User: The target is an Hpt domain-containing protein from Litorivivens sp., possibly just one domain of it.

Target sequence: MIADDDYADLRIFFADEATECLNRCRAALTAFAAGEYTELTMGGVRRDFHNIKGTALSLPGLEVLGESAAQCERVAEALDRGQLAMNPGVLGLLNAGADYLAVQFQRVRASATPQAMPAVLWKKFEYCRDRILQLESAAPSSDPLSLDDELKSL

Starting minibinder: EEEEEEEEEEEEILELISLILLRMMKSLFEREFEVEEEEREVRRRQRERGDDDEDGDEEIAELRRRKEELREPLREILGKFAFIFFIRQARN

Modelled complex:
């Protein structure tokens, strides 16, 4: 149970808004993977994760969700900037991250303590983070990095 | 019945205040996002030049100051919400 404190109502209202936002992100990610039209861009997905990250990190009890949103934001940013190739594996990873967050915000709405991201999923995000950081320290390249083979093996 | 209606009206007011505070928080993070985008663009131009770029370094320092300035309104928003909740608890 999350503590009944000065922020309890604020956490619940945030959870409602975040759930709607994450459902839109999941639909967009599915459309990207299918090559279908969607009005929400990867830049919009990136912005949505940014806003969820900021608010969750600011509310006591939701810090783990903010840290998870930061991982999603980093991958979405790399896709938006063309650092990572927009392949099914990494899009599926983002979709799984958004799904995890949506599930946890439903727990927050029920006043339950958010659970940490499953270790397998977290490991994939850490792998992406490490590869993105390596790209930033290396000489510039015009070719987007494909991570799909590595993500499947993890 | 009259007490029940007054209690419901107070709950609606607190709900509205909570939603307004969430809207203000979102607005602050939208502004933060825009500042971060500007900083990334400056850093991209610095990497392309490959030089020690004092004008770029100064621009980045200014963008970081603007980002830090957004932190004070965030603390005020959270403090106002905690104060409103405290007043509600004192009345009950």
């Amino acid at each position: 149970m999350i503590a009944d404190d000065d922020y309890a109502d604020l956490r619940i209202f945030f959870a409602d808004e975040a759930t709607e936002c994450l459902n839109r992100c999941r639909a967009a990610l599915t459309a990207f993977a299918a090559g279908e039209y969607t009005e929400l861009t990867m830049g919009g997905v990136r912005r949505d994760f940014h806003n969820i990250k900021g608010t969750a990190l600011s509310l006591p009890g939701l810090e783990v969700l903010g840290e998870s949103a930061a991982q999603c934001e980093r991958v979405a940013e790399a896709l938006d900037r063309g650092q990572l190739a927009m392949n099914p594996g990494v899009l599926g990873l983002l979709n799984a991250g958004a799904d995890y967050l949506a599930v946890q915000f439903q727990r927050v709405r029920a006043s339950a303590t958010p659970q940490a991201m499953p270790a397998v999923l977290w490991k994939k995000f850490e792998y992406c983070r490490d590869r993105i950081l390596q790209l930033e320290s290396a000489a510039p390249s015009s070719d987007p990095l494909s991570l799909d083979d590595e993500l499947k093996s993890l | 019945e009259e007490e029940e209606e007054e209690e419901e009206e107070e709950e609606e007011i607190l709900e509205l205040i909570s939603l307004i505070l969430l809207r203000m928080m979102k607005s602050l993070f939208e502004r933060e996002f825009e500042v971060e985008e500007e900083e990334r663009e400056v850093r991209r131009r610095q990497r392309e030049r490959g030089d020690d770029d004092e004008d770029g370094d100064e621009e980045i320092a200014e963008l970081r100051r603007r980002k830090e300035e957004l932190r004070e309104p965030l603390r005020e928003i959270l403090g106002k919400f905690a104060f409103i909740f405290f007043i509600r608890q004192a009345r009950n």

What is the site like?

Model: It is mostly helical. Target Y7, L10, F13 and F14 form a hydrophobic patch, H50, N51, G54 and T55 a more polar stretch, and R46, R47 and R81 a basic region. The binder's first helix runs across all three, while its second lies near target D6 and Y7. All structures and effects on binding here come from computation, not experiment.

User: The first trial is F29L in the binder. What happens?

Model: Predicted affinity is lower. Binder F29, in the first helix, rests against target N51, G54 and T55. Leucine keeps the backbone hydrogen bond to target H50 but no longer reaches T55, and the helix also loses some contact with target L10 and F13. The smaller side chain probably fills this spot less well. The starting design remains the current lead.

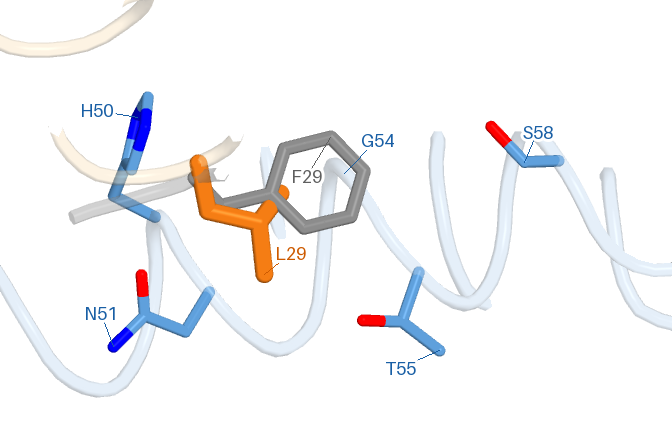
F29L near target H50, N51, G54 and T55, with the old side chain gray, the new one orange and target residues blue. Here and below, any dashes link polar atoms that lie close in one sampled model; the discussion ignores those that don't recur across predictions.

User: What about F85K?

Model: Predicted affinity is essentially unchanged, so the mutation is not kept. In the second helix, binder F85 touches target D5 and D6, whereas lysine touches only D6. It forms no salt bridge despite these acidic neighbors.

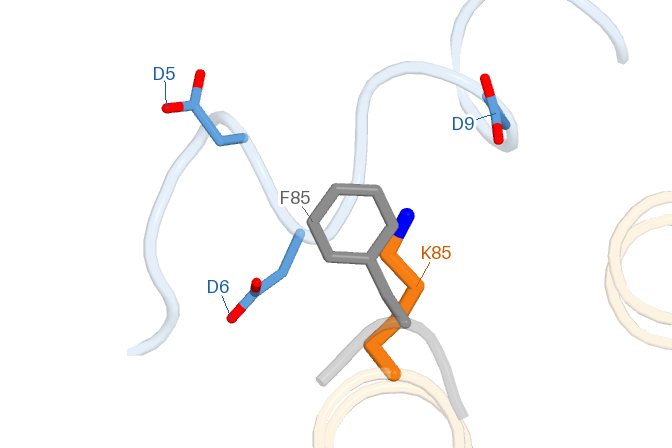
F85K beside target D5, D6 and D9.

User: How do R40Y, A82E and F85L fare together?

Model: They are predicted to strengthen binding. Binder R40 has a salt bridge with target E77 but sits close to the like charges of target R46 and R81. Tyrosine gives up the bridge and lies against R81, plausibly relieving repulsion. Binder E82 trades alanine's packing for a hydrogen bond to target Y7, and binder L85 contacts target D6 and Y7. No single mutation can be credited, and all three enter the current lead.

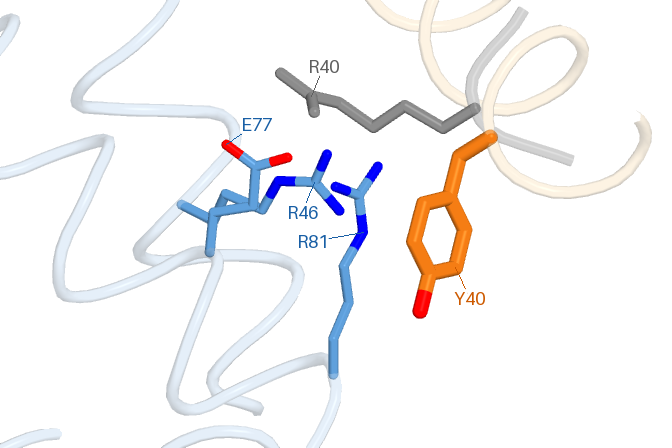
R40Y among target R46, E77 and R81.

User: What do R23K, F29L and Y40R do?

Model: Predicted affinity is much lower, and the current lead stands. The variant has no reliably modelled placement, so its contacts are unknown. Binder R23 has no stable target partner to lose. F29L is unfavorable alone in the first trial, and Y40R returns a positive charge to the target's basic region, so both are plausible contributors.

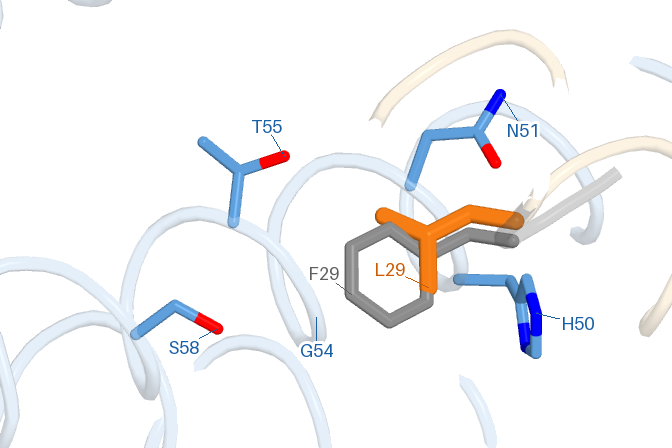
F29L with target H50, N51, G54, T55 and S58.

User: And E15F with E30Q?

Model: This pair is predicted to weaken binding greatly and is dropped. Binder E30 makes a salt bridge with target R47 and a hydrogen bond to target N51. Neutral glutamine still touches R47 but makes neither bond. Binder position 15, meanwhile, switches from target F13 to D9, an unlikely partner for phenylalanine. Either change could account for the loss.

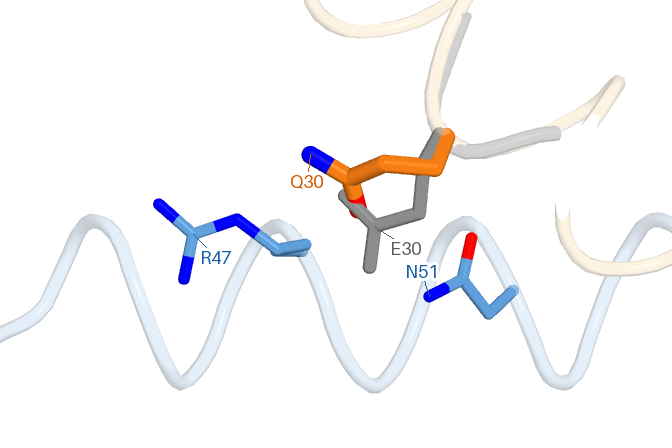
E30Q next to target R47 and N51.

User: What comes of F29W and E36D?

Model: Predicted affinity is higher. In the current lead, binder F29 packs only against target G54. Tryptophan covers target N51, G54 and T55, keeps the backbone bond to H50 and adds a hydrogen bond to T55. A broad ring with an NH donor seems suited to the space over a glycine with polar neighbors. The shorter binder D36 only grazes the target and no longer sits near the like charge of target E73, which may also help. Both mutations are carried forward.

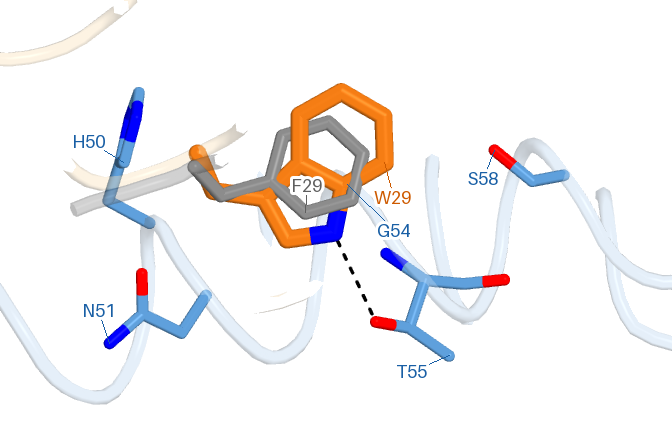
F29W alongside target H50, N51, G54 and T55.

User: How does the trial with E32I, F33L and Q89F turn out?

Model: It is predicted to weaken binding sharply, and the model cannot place the variant with confidence. In the current lead, which is retained, binder E32 contacts target H50, binder F33 lies against target R46, R47 and H50, and binder Q89 merely brushes target D6. Aromatic rings pair well with arginine and histidine, so losing F33 is a reasonable suspect, though it is not tested alone.

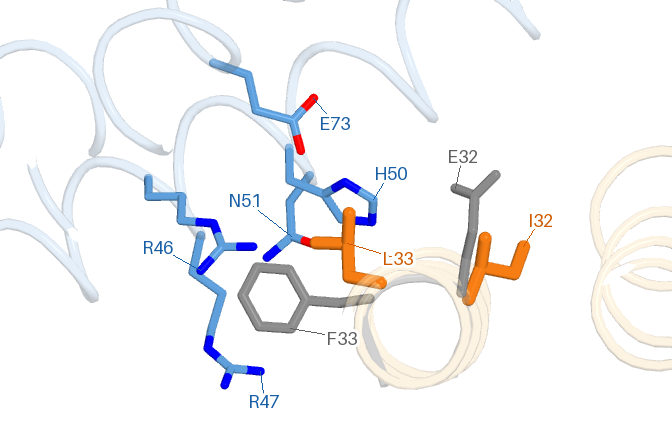
F33L and E32I laid onto the earlier design's pose, near target R46, R47 and H50.

User: Suppose the mutations are L19E, Y40Q and E82L.

Model: Predicted affinity is lower, so none is kept. Binder L19 touches target F13, while glutamate there finds no lasting contact. Binder Q40 still meets target R81. Binder L82 rests against target D6 and Y7 but cannot make glutamate's hydrogen bond to Y7. Putting a charge beside the hydrophobic patch may be costly, but the three effects cannot be separated.

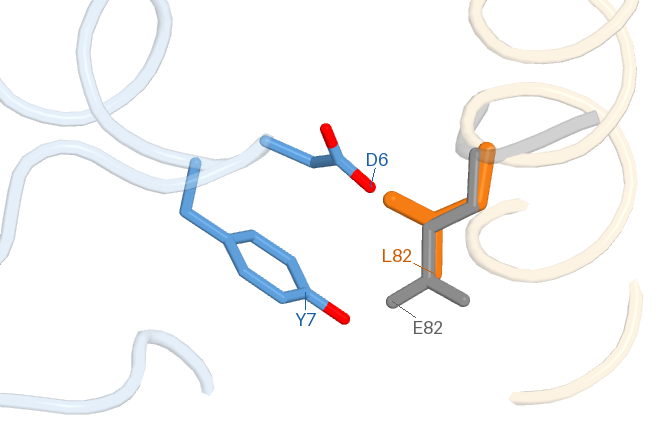
E82L beside target D6 and Y7.

User: What does L85S do?

Model: It leaves predicted affinity about the same. Serine touches target D6 as leucine does, although binder E30 loses its packing against target R47. Together with F85K, this suggests that position 85 tolerates quite different side chains. The current lead keeps leucine.

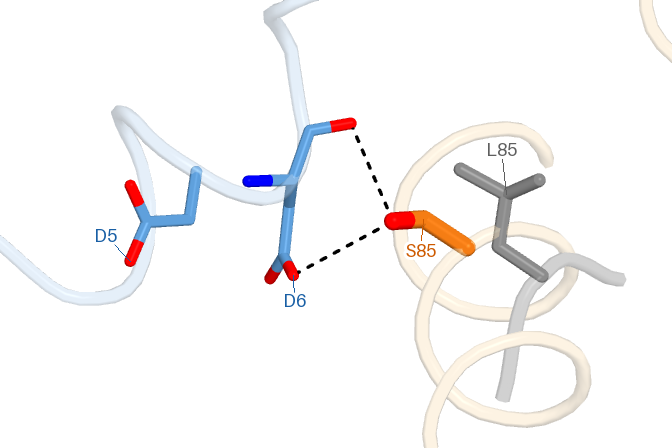
L85S near target D5 and D6.

User: And L22A with K26D?

Model: These are predicted to weaken binding and are set aside. Binder L22 spans target L10, F13 and F14, but alanine reaches only F13, and other binder contacts with that patch fall away. Binder K26 touches target N51, whereas aspartate sits near the negative charge of target E17. Lost hydrophobic packing and new repulsion may both matter.

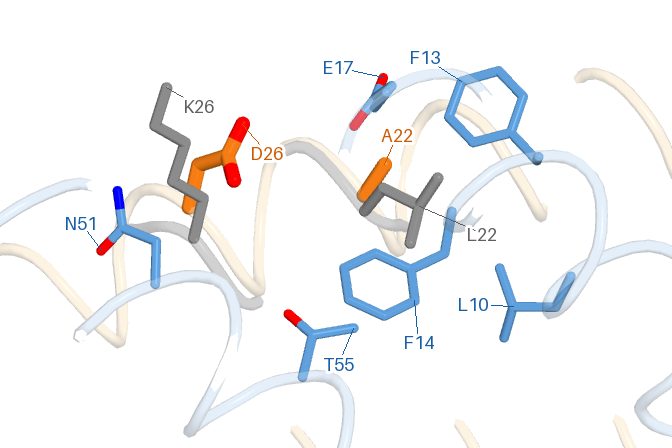
L22A and K26D with target L10, F13, F14, E17 and N51.

User: What is the result of E15Q, F33K and L78Q?

Model: Predicted affinity is far lower, with no trustworthy bound structure to inspect. Beforehand, binder E15 touches target F13, and binder L78 only skims target Y7 and S58. Lysine at binder position 33 would replace a ring with a positive charge beside target R46 and R47, which seems the likeliest problem. The current lead is unchanged.

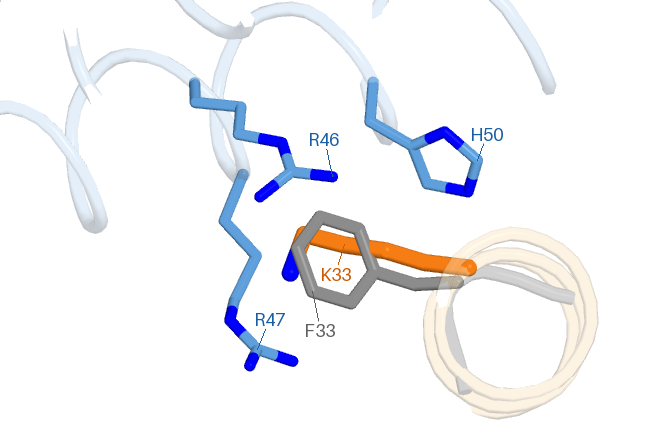
F33K laid onto the earlier design's pose, beside target R46, R47 and H50.

User: How about L22W alone?

Model: It is predicted to weaken binding substantially, so leucine stays. Tryptophan retains contact with target L10, F13 and F14 and extends to E17 and T55. However, binder W29 loses its hydrogen bond to target T55 and its packing against N51, and binder E15 leaves target F13. The bulky ring probably disturbs the surrounding fit, and a new salt bridge from binder R88 to target D9 does not make up for it.

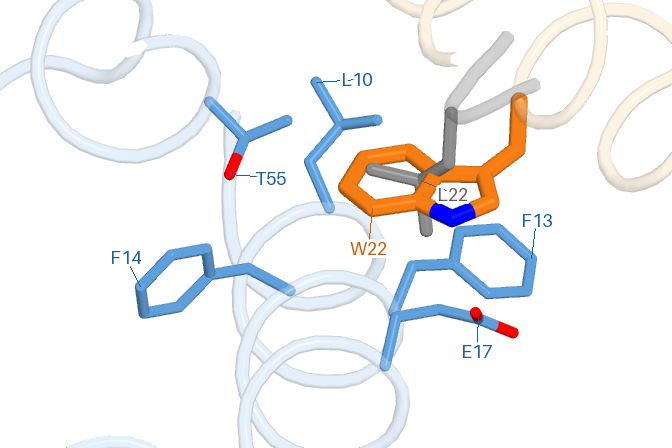
L22W among target L10, F13, F14, E17 and T55.

User: What happens with E30S and E32L?

Model: Predicted affinity is much lower, and neither is adopted. Binder S30 preserves the hydrogen bond to target N51 but loses both the salt bridge and the packing with target R47. Binder L32 hardly reaches target H50, which glutamate contacts, and binder W29 comes away from target T55. Both trials that remove the charge at position 30 fare badly, suggesting that the bridge matters, though each includes a second mutation.

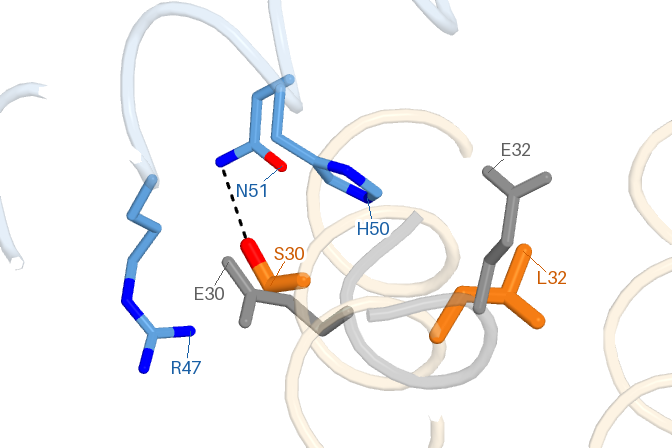
E30S and E32L near target R47, H50 and N51.

User: And L74Y with F81Y, in the second helix?

Model: The pair is predicted to weaken binding greatly and is discarded. Binder L74 scarcely meets target S58, while tyrosine packs against it and hydrogen-bonds to its backbone. Binder Y81 keeps phenylalanine's contact with target L10 but not with Y7. In the first helix, binder L22 loses target L10, and binder E30 loses its hydrogen bond to target N51 and its packing against R47. The tyrosines may shift how the whole binder sits.

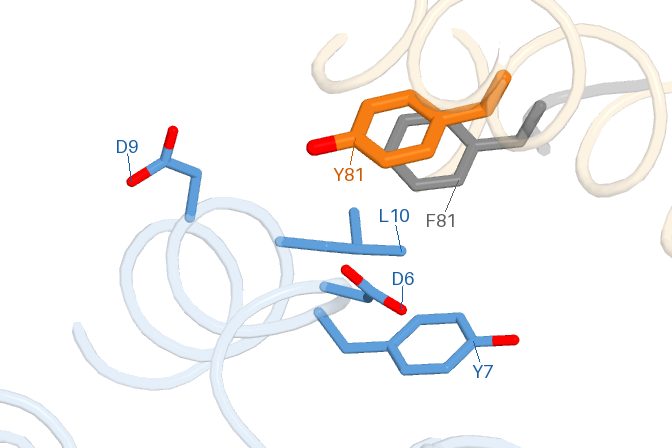
F81Y with target D6, Y7, D9 and L10.

User: What about S18R, L74Y and E82V?

Model: Predicted affinity is far lower, leaving the current lead in place. Binder R18 touches target F13 as serine does, and binder Y74 meets target S58. Binder V82 contacts target D6 and Y7 without glutamate's hydrogen bond, while binder F81 and L85 lose target Y7 and D6, respectively. These modest changes do not clearly explain so large a drop. L74Y is shared with the previous trial but is not isolated in either.

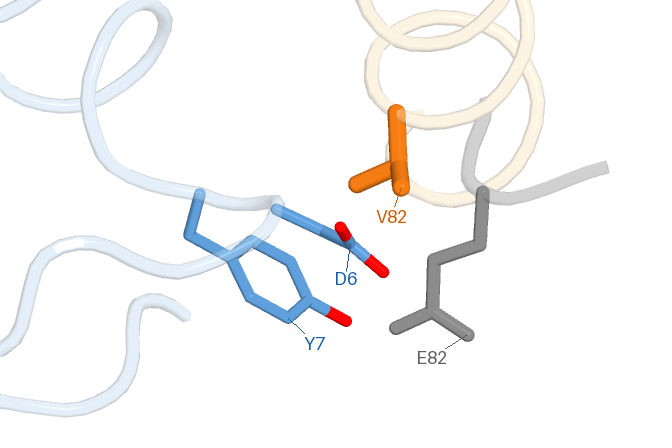
E82V next to target D6 and Y7.

User: What does S18L do?

Model: It is predicted to strengthen binding and joins the current lead. Both side chains touch target F13, but leucine offers the ring more nonpolar surface, which probably explains the gain. Binder M25 also picks up target S58, and binder F81 moves from target Y7 to L59. The improvement comes even though binder E82 loses its hydrogen bond to target Y7 and binder W29 loses its packing against target T55.

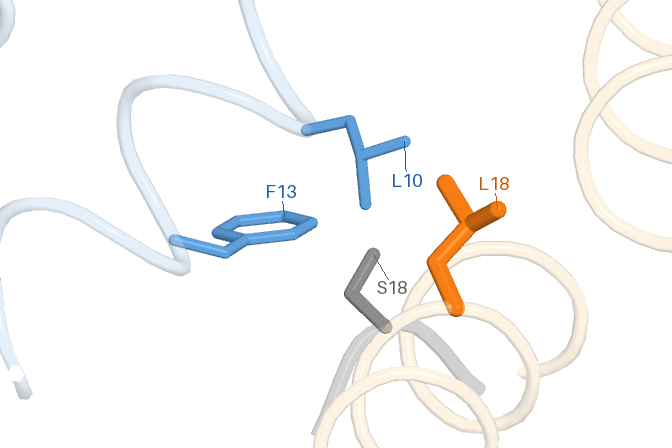
S18L beside target L10 and F13.

User: Which design is best overall?

Model: The one carrying S18L, F29W, E36D, R40Y, A82E and F85L. Its predicted affinity is much higher than the starting design's, and its interface is modelled with confidence.

Final sequence: EEEEEEEEEEEEILELILLILLRMMKSLWEREFEVDEEEYEVRRRQRERGDDDEDGDEEIAELRRRKEELREPLREILGKFEFILFIRQARN

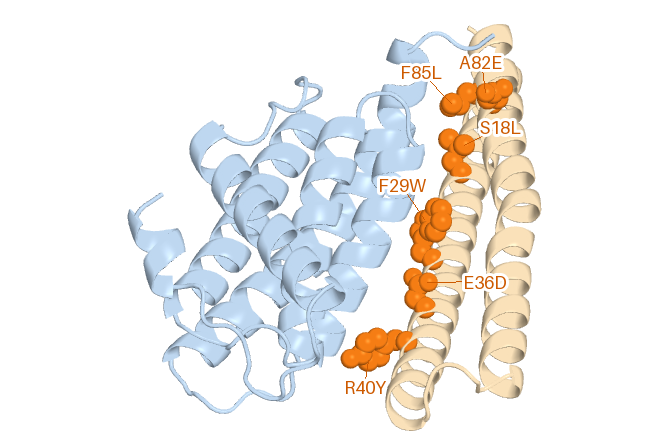
The whole final complex, with the target pale blue, the binder pale orange and side chains that differ from the start as orange spheres.

User: What does this target want from a binder?

Model: The predictions favor a first helix that matches each region in turn. Against the target's hydrophobic patch, they favor leucines at binder positions 18, 19 and 22. Size seems important at 22, where tryptophan fares poorly alone and alanine does so in a pair. Over target G54 and T55, they favor a large aromatic at binder position 29, with tryptophan able to add a hydrogen bond.

Facing the target's arginines, the favored side chains are acidic or aromatic: binder E30, E34 and E37 form salt bridges, while F33 and Y40 supply rings. This rests on contacts and combined mutations, so individual contributions are less certain. In the second helix, binder F81 packs against target L10 and L59, while position 85 is permissive.

The predictions argue against positive charges facing the basic region, acids at binder positions 19 and 26, and tyrosine at 74, all judged from combined mutations. They also disfavor bulk that gains local contacts while disrupting those of binder W29 and E30.